Interviewer: What is the target, and where does the binder sit?

Designer: It is a NifU family protein from Actinomycetes, possibly just one domain. A nanobody is modelled against a site made of helices and neighbouring loops. The structures and binding effects here are all computed predictions, not experimental findings.

Interviewer: The target sequence is: MSEHEAEINEVVGAMNELVARDGGKVSVLGYEEAAARLQLDYDTGRNAECETCLITPDTLRDFVKEGLRSRGVAVADVVVHPS

The starting nanobody, numbered sequentially rather than by an antibody scheme, is: EVQLQASGGGLVQPGGSLRLSCAASGIDSPFDFMSWYRQAPGKQREVVATISILGTIHYQDSVEGRFTISRDMAKNTVYLQMNSLKPEDTAVYFCNAIDLKDGLRDYWGQGTQVTVSS

Modelled complex:
Amino acid sequence: MSEHEAEINEVVGAMNELVARDGGKVSVLGYEEAAARLQLDYDTGRNAECETCLITPDTLRDFVKEGLRSRGVAVADVVVHPS
Amino acid sequence: EVQLQASGGGLVQPGGSLRLSCAASGIDSPFDFMSWYRQAPGKQREVVATISILGTIHYQDSVEGRFTISRDMAKNTVYLQMNSLKPEDTAVYFCNAIDLKDGLRDYWGQGTQVTVSS
């Protein structure tokens, strides 16, 4: 229902394909339209401080930001909350 | 057909250096991300370094300061310069490329063995 919902869902779907191999899951917590900030939950399938995970929270943030940019959506920030 | 060819592995003594290369073929445009991963015997595969199409770089903490990832956009090749090698760096190293322009397309090369032993 919010701005860019379709593009966000497509990129998060792609992230879920990627992280599922390690048991991970990405969920949208919300999109703050005024700040252009996307809030994500990332369950790595391990503890939130896993430095050896296939995809780290910082890497996920960069992947999502680029995936949105390539679809014409320039967000100010993507915040990944590890869980 | 997209192919990633990794090379440059070998046997070195502790403190030594190696340079890995991963050349991509069969692509029309640069990948959004290229990465090096490694897997030691009996361990899970882990990310070592990632470089984006915009030049943003991330390293695993244990290699930062010793390893340098770089990319030649014209050759569609990513490199990993590995200095001050330790026995703990012994692993098969894999390159990975990701394109996010239309869904998810990800590709893996075959591994190249790095062995650090006295």

Does swapping its leucine 100 to phenylalanine improve binding, or is it a liability?

Designer: Leu100, in CDR3, rests against the target's Met15, Phe63 and Gly67, and its backbone hydrogen-bonds to Arg71. The swap is a predicted liability compared with the parent, meaning the best design so far. The ring reaches target Ala14 but leaves Gly67, suggesting a poorer fit.

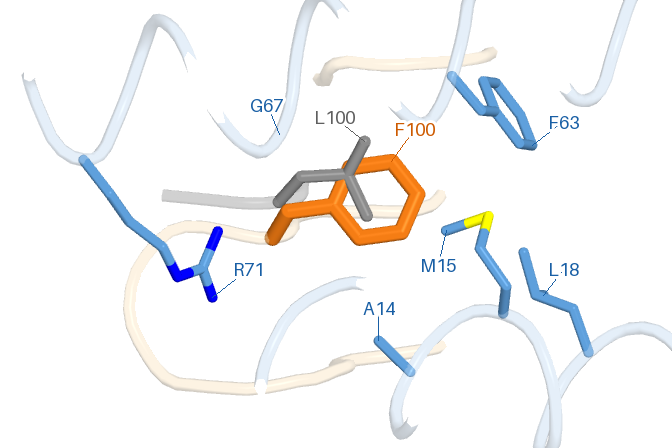
Leucine 100 to phenylalanine, with the old side chain gray, the new one orange, and target residues including Ala14, Met15 and Phe63 blue. Throughout, dashed lines are the polar contacts of just the one model drawn; the text goes by what most predictions agree on, which may be fewer bonds.

Interviewer: How does the leucine 100 to valine variant compare with the parent?

Designer: It replaces the same leucine and is expected to bind more weakly. No reliable pose emerges, so I can only suspect that valine is too short to fill the space.

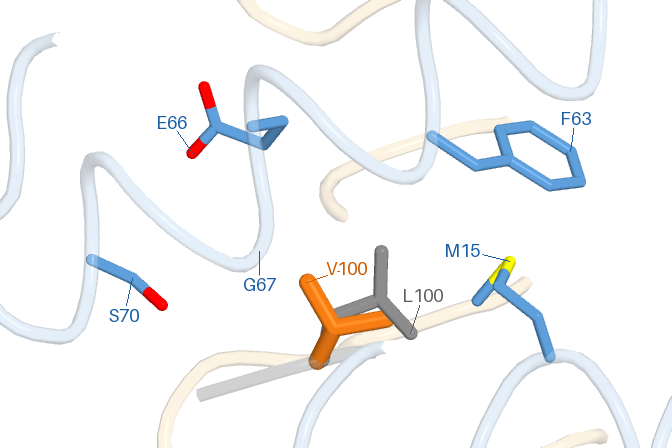
Leucine 100 to valine, overlaid on the parent's pose near target Met15, Phe63 and Gly67.

Interviewer: True or false: lysine 101 to tyrosine would outperform the parent.

Designer: Lys101, in CDR3, only grazes the target's Ser70 and Arg71. False: the variant is predicted to underperform. Its placement is uncertain, so contacts offer no explanation.

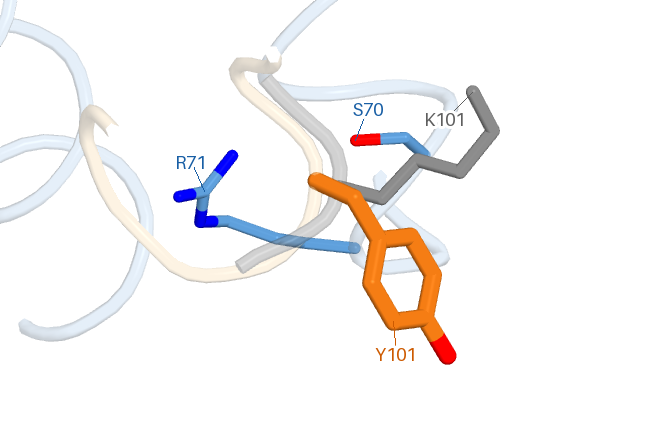
Lysine 101 to tyrosine, beside target Ser70 and Arg71.

Interviewer: In what direction, if any, would aspartate 106 to glutamate move binding?

Designer: Asp106, in CDR3, forms a salt bridge with target Arg21. Predicted binding moves upward, and this becomes the parent. Glutamate keeps the bridge, while the binder's Arg45 gains contact with target Leu54. The extra reach may let the charges pair more comfortably.

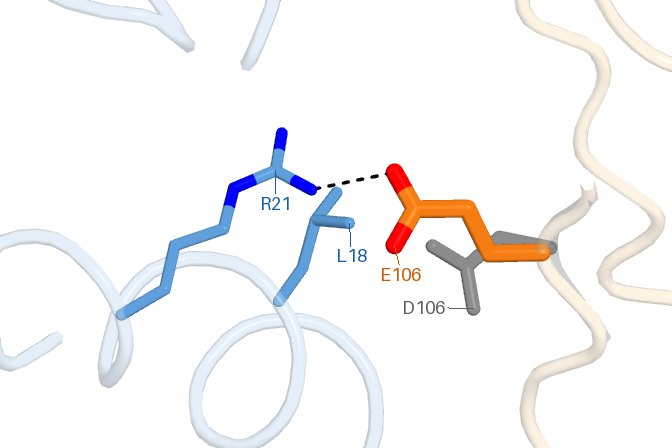
Aspartate 106 to glutamate, with target Leu18 and Arg21.

Interviewer: Tell me whether aspartate 32 to valine affects binding.

Designer: Asp32, in CDR1, lies against target Glu66, acid beside acid. The swap seems to matter: modelled binding weakens. Valine touches target Phe63 and Glu66, but the pose shifts. The binder's Phe33 changes partners, and its Glu46 approaches target Glu51. That rearrangement may cost more than removing the original repulsion saves.

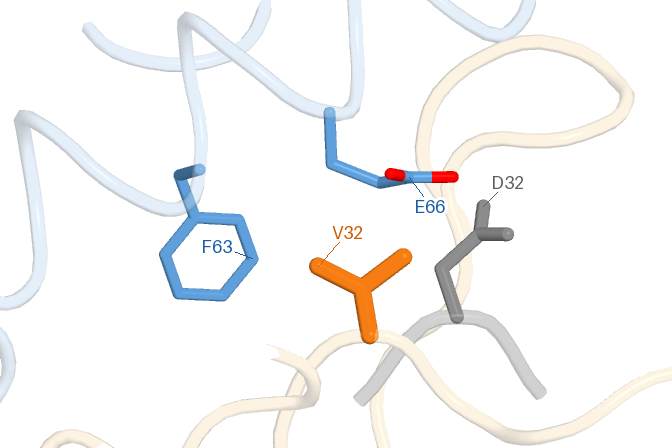
Aspartate 32 to valine, with target Phe63 and Glu66.

Interviewer: How does leucine 100 to proline alter recognition?

Designer: This again removes the leucine lying on target Met15, Phe63 and Gly67. Predicted recognition worsens greatly, with no dependable pose. Proline restricts the backbone, so it may distort CDR3 as well as sacrifice packing.

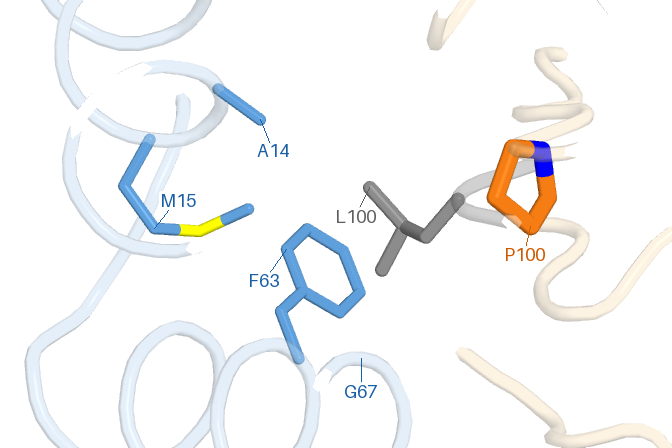
Leucine 100 to proline, overlaid on the parent's pose near target Met15, Phe63 and Gly67.

Interviewer: Is leucine 54 to aspartate a help or a liability?

Designer: The binder's Leu54, in CDR2, leans on target Arg69. The prediction is neither, about neutral, so the parent stays. Aspartate finds no lasting partner, which suggests the leucine's contact contributes little.

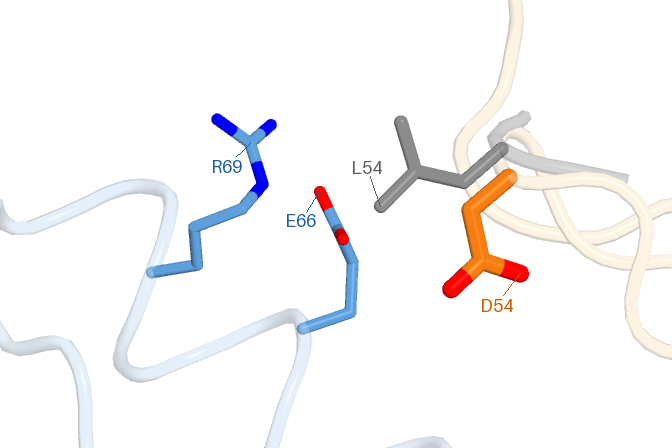
Binder leucine 54 to aspartate, near target Glu66 and Arg69.

Interviewer: Describe a variant with both aspartate 32 to glutamate and leucine 54 to serine.

Designer: The old residues touch target Glu66 and Arg69, respectively. This variant is predicted to bind more tightly, and both swaps carry forward. Glu32 touches target Glu66 without the close approach of like charges, and Ser54 hydrogen-bonds to that same glutamate. Reduced repulsion and the new bond could both help, but their contributions can't be separated.

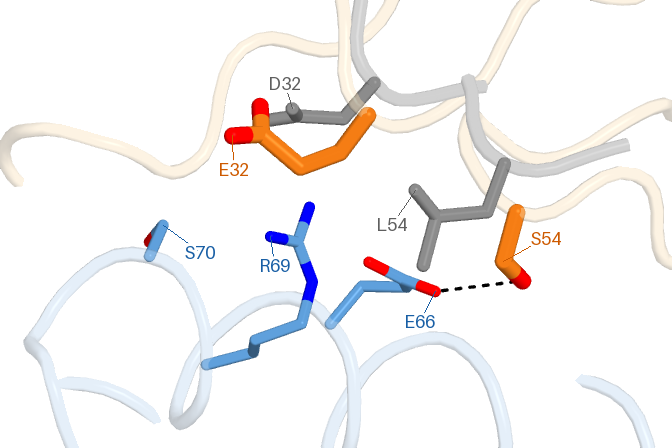
Aspartate 32 to glutamate and leucine 54 to serine, with target Glu66, Arg69 and Ser70.

Interviewer: True or false: serine 52 to aspartate would beat this parent.

Designer: Ser52, in CDR2, just brushes target Glu66. False: it is computed to do far worse. Aspartate sits near target Asp62, the binder's Phe33 loses packing, and its Ser54 loses the bond to target Glu66. This acidic patch probably repels the added charge.

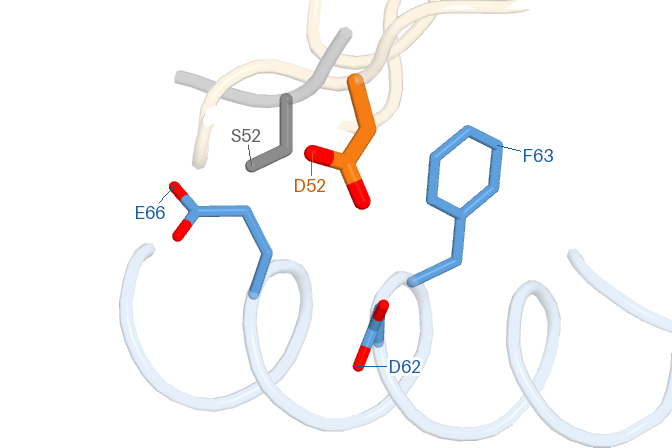
Serine 52 to aspartate, facing target Asp62, Phe63 and Glu66.

Interviewer: Which way, if any, does isoleucine 98 to valine move binding?

Designer: Ile98, in CDR3, spans the target's Leu18 and Phe63. Expected binding goes downward. Valine keeps Phe63 but loses Leu18, so it is probably too short to join these two hydrophobic residues.

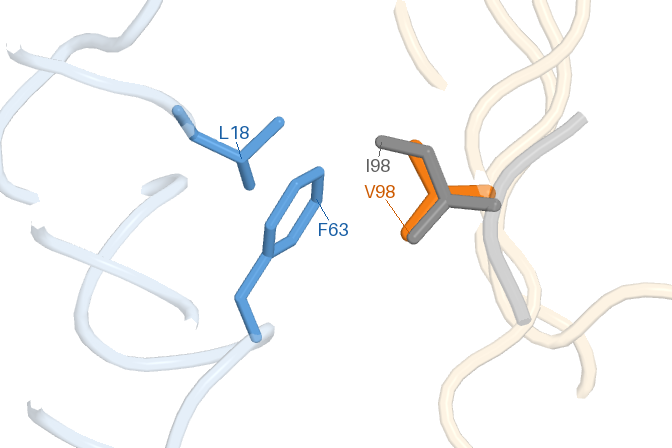
Isoleucine 98 to valine, with target Leu18 and Phe63.

Interviewer: Does pairing serine 35 to phenylalanine with lysine 101 to arginine affect binding?

Designer: Ser35, in CDR1, has no stable target contact, and Lys101 skims target Ser70 and Arg71. The pair appears to weaken predicted binding sharply. Phe35 finds no steady partner, Arg101 lies against target Ser70, and the binder's Phe33 leaves target Asp62. Those modest changes don't explain the large drop or show which swap causes it.

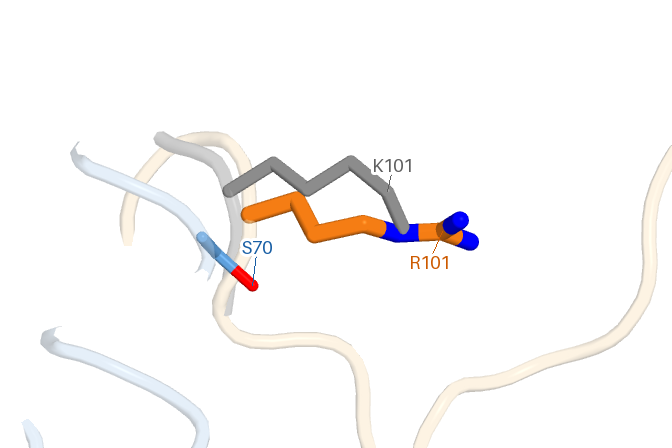
Lysine 101 to arginine, beside target Ser70.

Interviewer: How does serine 35 to isoleucine alone alter recognition?

Designer: Starting from that same unengaged serine, modelled recognition improves, and Ile35 joins the parent. It reaches target Phe63, while the binder's Gln44 picks up target Asn47 and Cys53. Covering the aromatic ring with a compact hydrophobic side chain is the likely benefit.

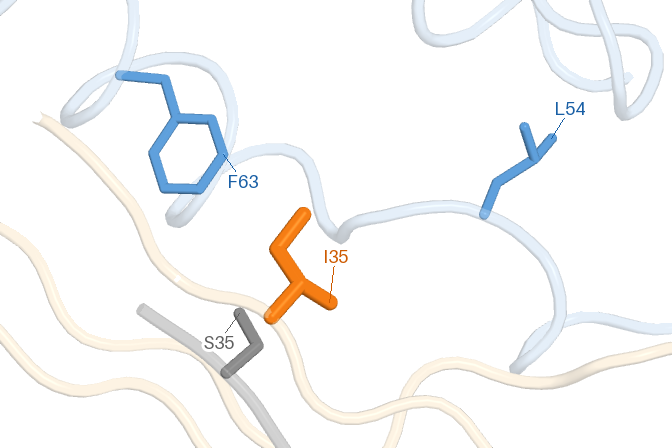
Serine 35 to isoleucine, with target Leu54 and Phe63.

Interviewer: Does leucine 104 to glutamate help or hurt?

Designer: Leu104, in CDR3, covers the target's Ala14, Glu17 and Leu18. The swap is predicted to hurt. Of those partners, glutamate retains only Glu17, which shares its charge, so it apparently trades hydrophobic packing for repulsion.

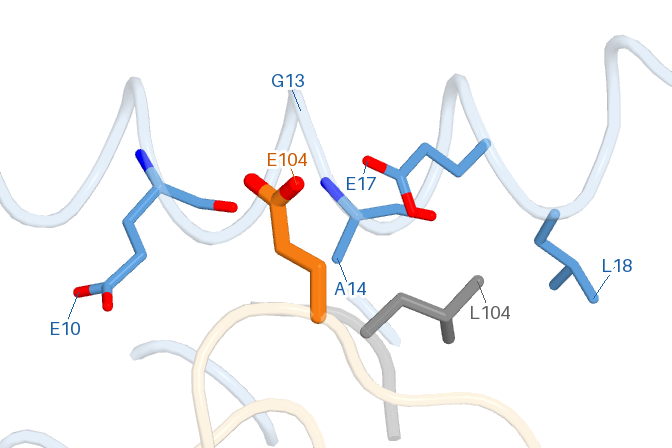
Leucine 104 to glutamate, near target Ala14, Glu17 and Leu18.

Interviewer: How does serine 52 to aspartate plus asparagine 96 to valine compare with the parent?

Designer: Ser52 now hydrogen-bonds to target Glu66, and Asn96, in CDR3, to target Arg21. The variant is expected to bind far more weakly. Both bonds disappear, Asp52 again approaches target Asp62, and Val96 makes no steady contact. Given its earlier showing, the aspartate could account for the drop, leaving valine's effect unknown.

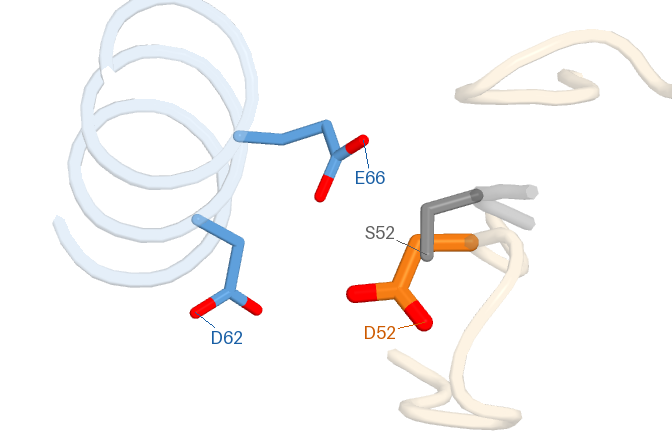
Serine 52 to aspartate, near target Asp62 and Glu66.

Interviewer: True or false: glycine 103 to glutamate with glutamate 106 to lysine would outperform the parent.

Designer: In CDR3, Gly103 hardly reaches target Ala14 and Arg71, while Glu106 bridges to target Arg21. False: predicted binding falls far short. Glu103 sits near the target's acidic Glu17, and Lys106 loses the salt bridge. Both charges look poorly matched, though neither is tested alone.

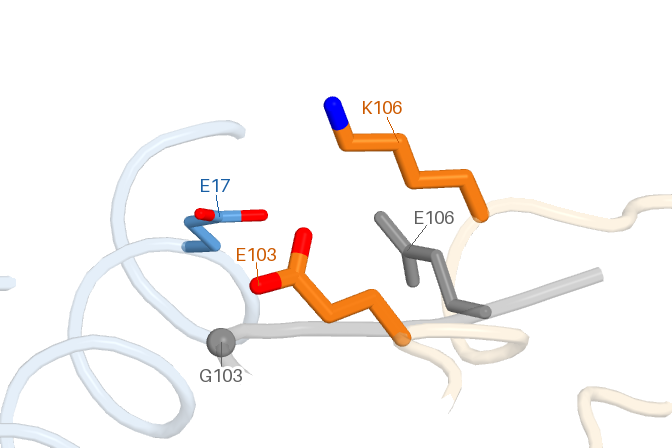
Glycine 103 to glutamate and glutamate 106 to lysine near target Glu17, with the parent overlaid on the new pose.

Interviewer: Where, if anywhere, does isoleucine 35 to leucine move binding?

Designer: Ile35 presses against target Phe63. Computed binding moves downward. Leucine only grazes the ring, and since the two side chains are the same size, the position of the branch probably matters.

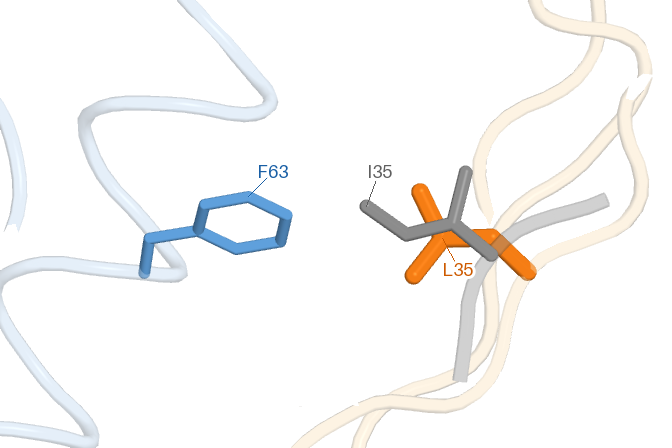
Isoleucine 35 to leucine, beside target Phe63.

Interviewer: Tell me whether phenylalanine 33 to tryptophan affects binding.

Designer: Phe33, in CDR1, sits on target Phe63 and Glu66. The swap seems to weaken predicted binding. Tryptophan adds contact with target Asp62, but the binder's Ser52 and Ser54 lose their hydrogen bonds to target Glu66. The larger ring may crowd that polar network.

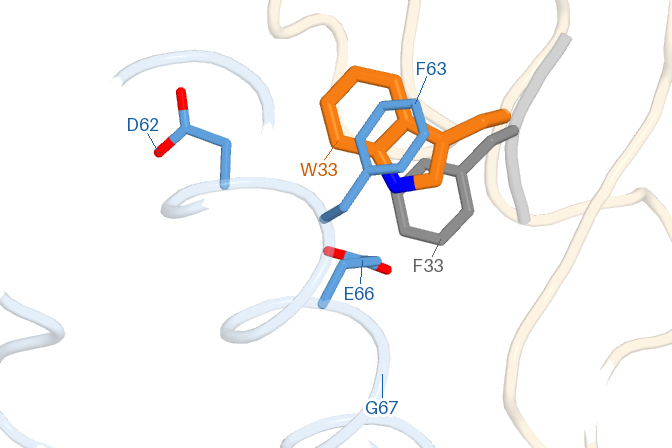
Phenylalanine 33 to tryptophan, with target Asp62, Phe63 and Glu66.

Interviewer: What does returning glutamate 106 to aspartate do to recognition?

Designer: Glu106 pairs with target Arg21. Predicted recognition is essentially unchanged, and the parent keeps glutamate. Aspartate makes the same bridge, so glutamate's earlier advantage may depend on the surrounding residues.

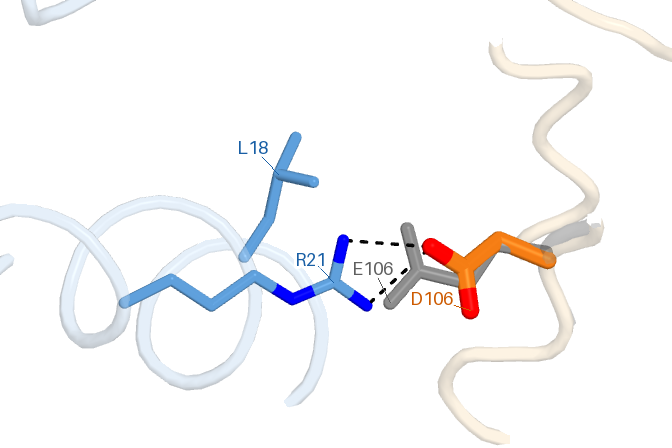
Glutamate 106 to aspartate, with target Leu18 and Arg21.

Interviewer: Is threonine 50 to phenylalanine plus glutamate 106 to leucine an improvement or a liability?

Designer: Thr50, in CDR2, contacts target Thr59 and Phe63, and Glu106 holds the salt bridge. Together the swaps are a large predicted liability. Phe50 keeps threonine's partners, while Leu106 trades the bridge for contact with target Leu18. Losing the charge pair is a plausible cause, but the ring's bulk could also contribute.

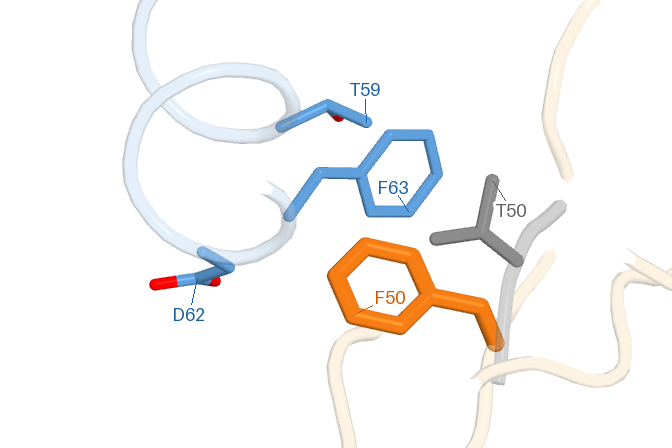
Threonine 50 to phenylalanine, with target Thr59, Asp62 and Phe63.

Interviewer: Which design comes out best overall?

Designer: The one carrying aspartate 32 to glutamate, serine 35 to isoleucine, leucine 54 to serine and aspartate 106 to glutamate. It is predicted to bind far better than the start, with a confidently modelled interface.

Its sequence is: EVQLQASGGGLVQPGGSLRLSCAASGIDSPFEFMIWYRQAPGKQREVVATISISGTIHYQDSVEGRFTISRDMAKNTVYLQMNSLKPEDTAVYFCNAIDLKDGLREYWGQGTQVTVSS

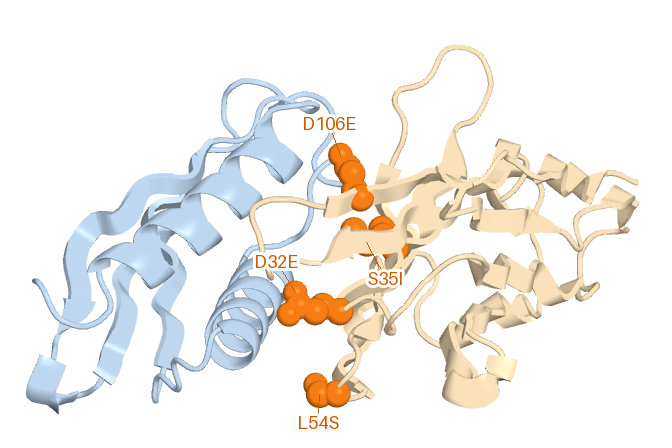
The final complex, with the target pale blue, the binder pale orange, and side chains that differ from the start as orange spheres.

Interviewer: So what does this target want from a binder?

Designer: The predictions favor closely fitted hydrophobic side chains over the target's Met15, Leu18 and Phe63, supplied by the binder's Phe33, Ile35, Ile98, Leu100 and Leu104. Shape seems to matter, since larger, smaller and differently branched replacements fare worse where tried.

Around that core, they favor an acid of either length at binder position 106 for target Arg21. Near target Glu66, they favor small hydrogen-bond donors at binder positions 52 and 54, though Ser54's benefit is seen only together with Glu32. Binder framework residues 44 to 47 also meet the target's loops, but no swap tests them.

The predictions argue against acids at binder positions 52 and 104, which face acids on the target, as well as proline at 100, tyrosine at 101, and variants that give up the salt bridge to target Arg21.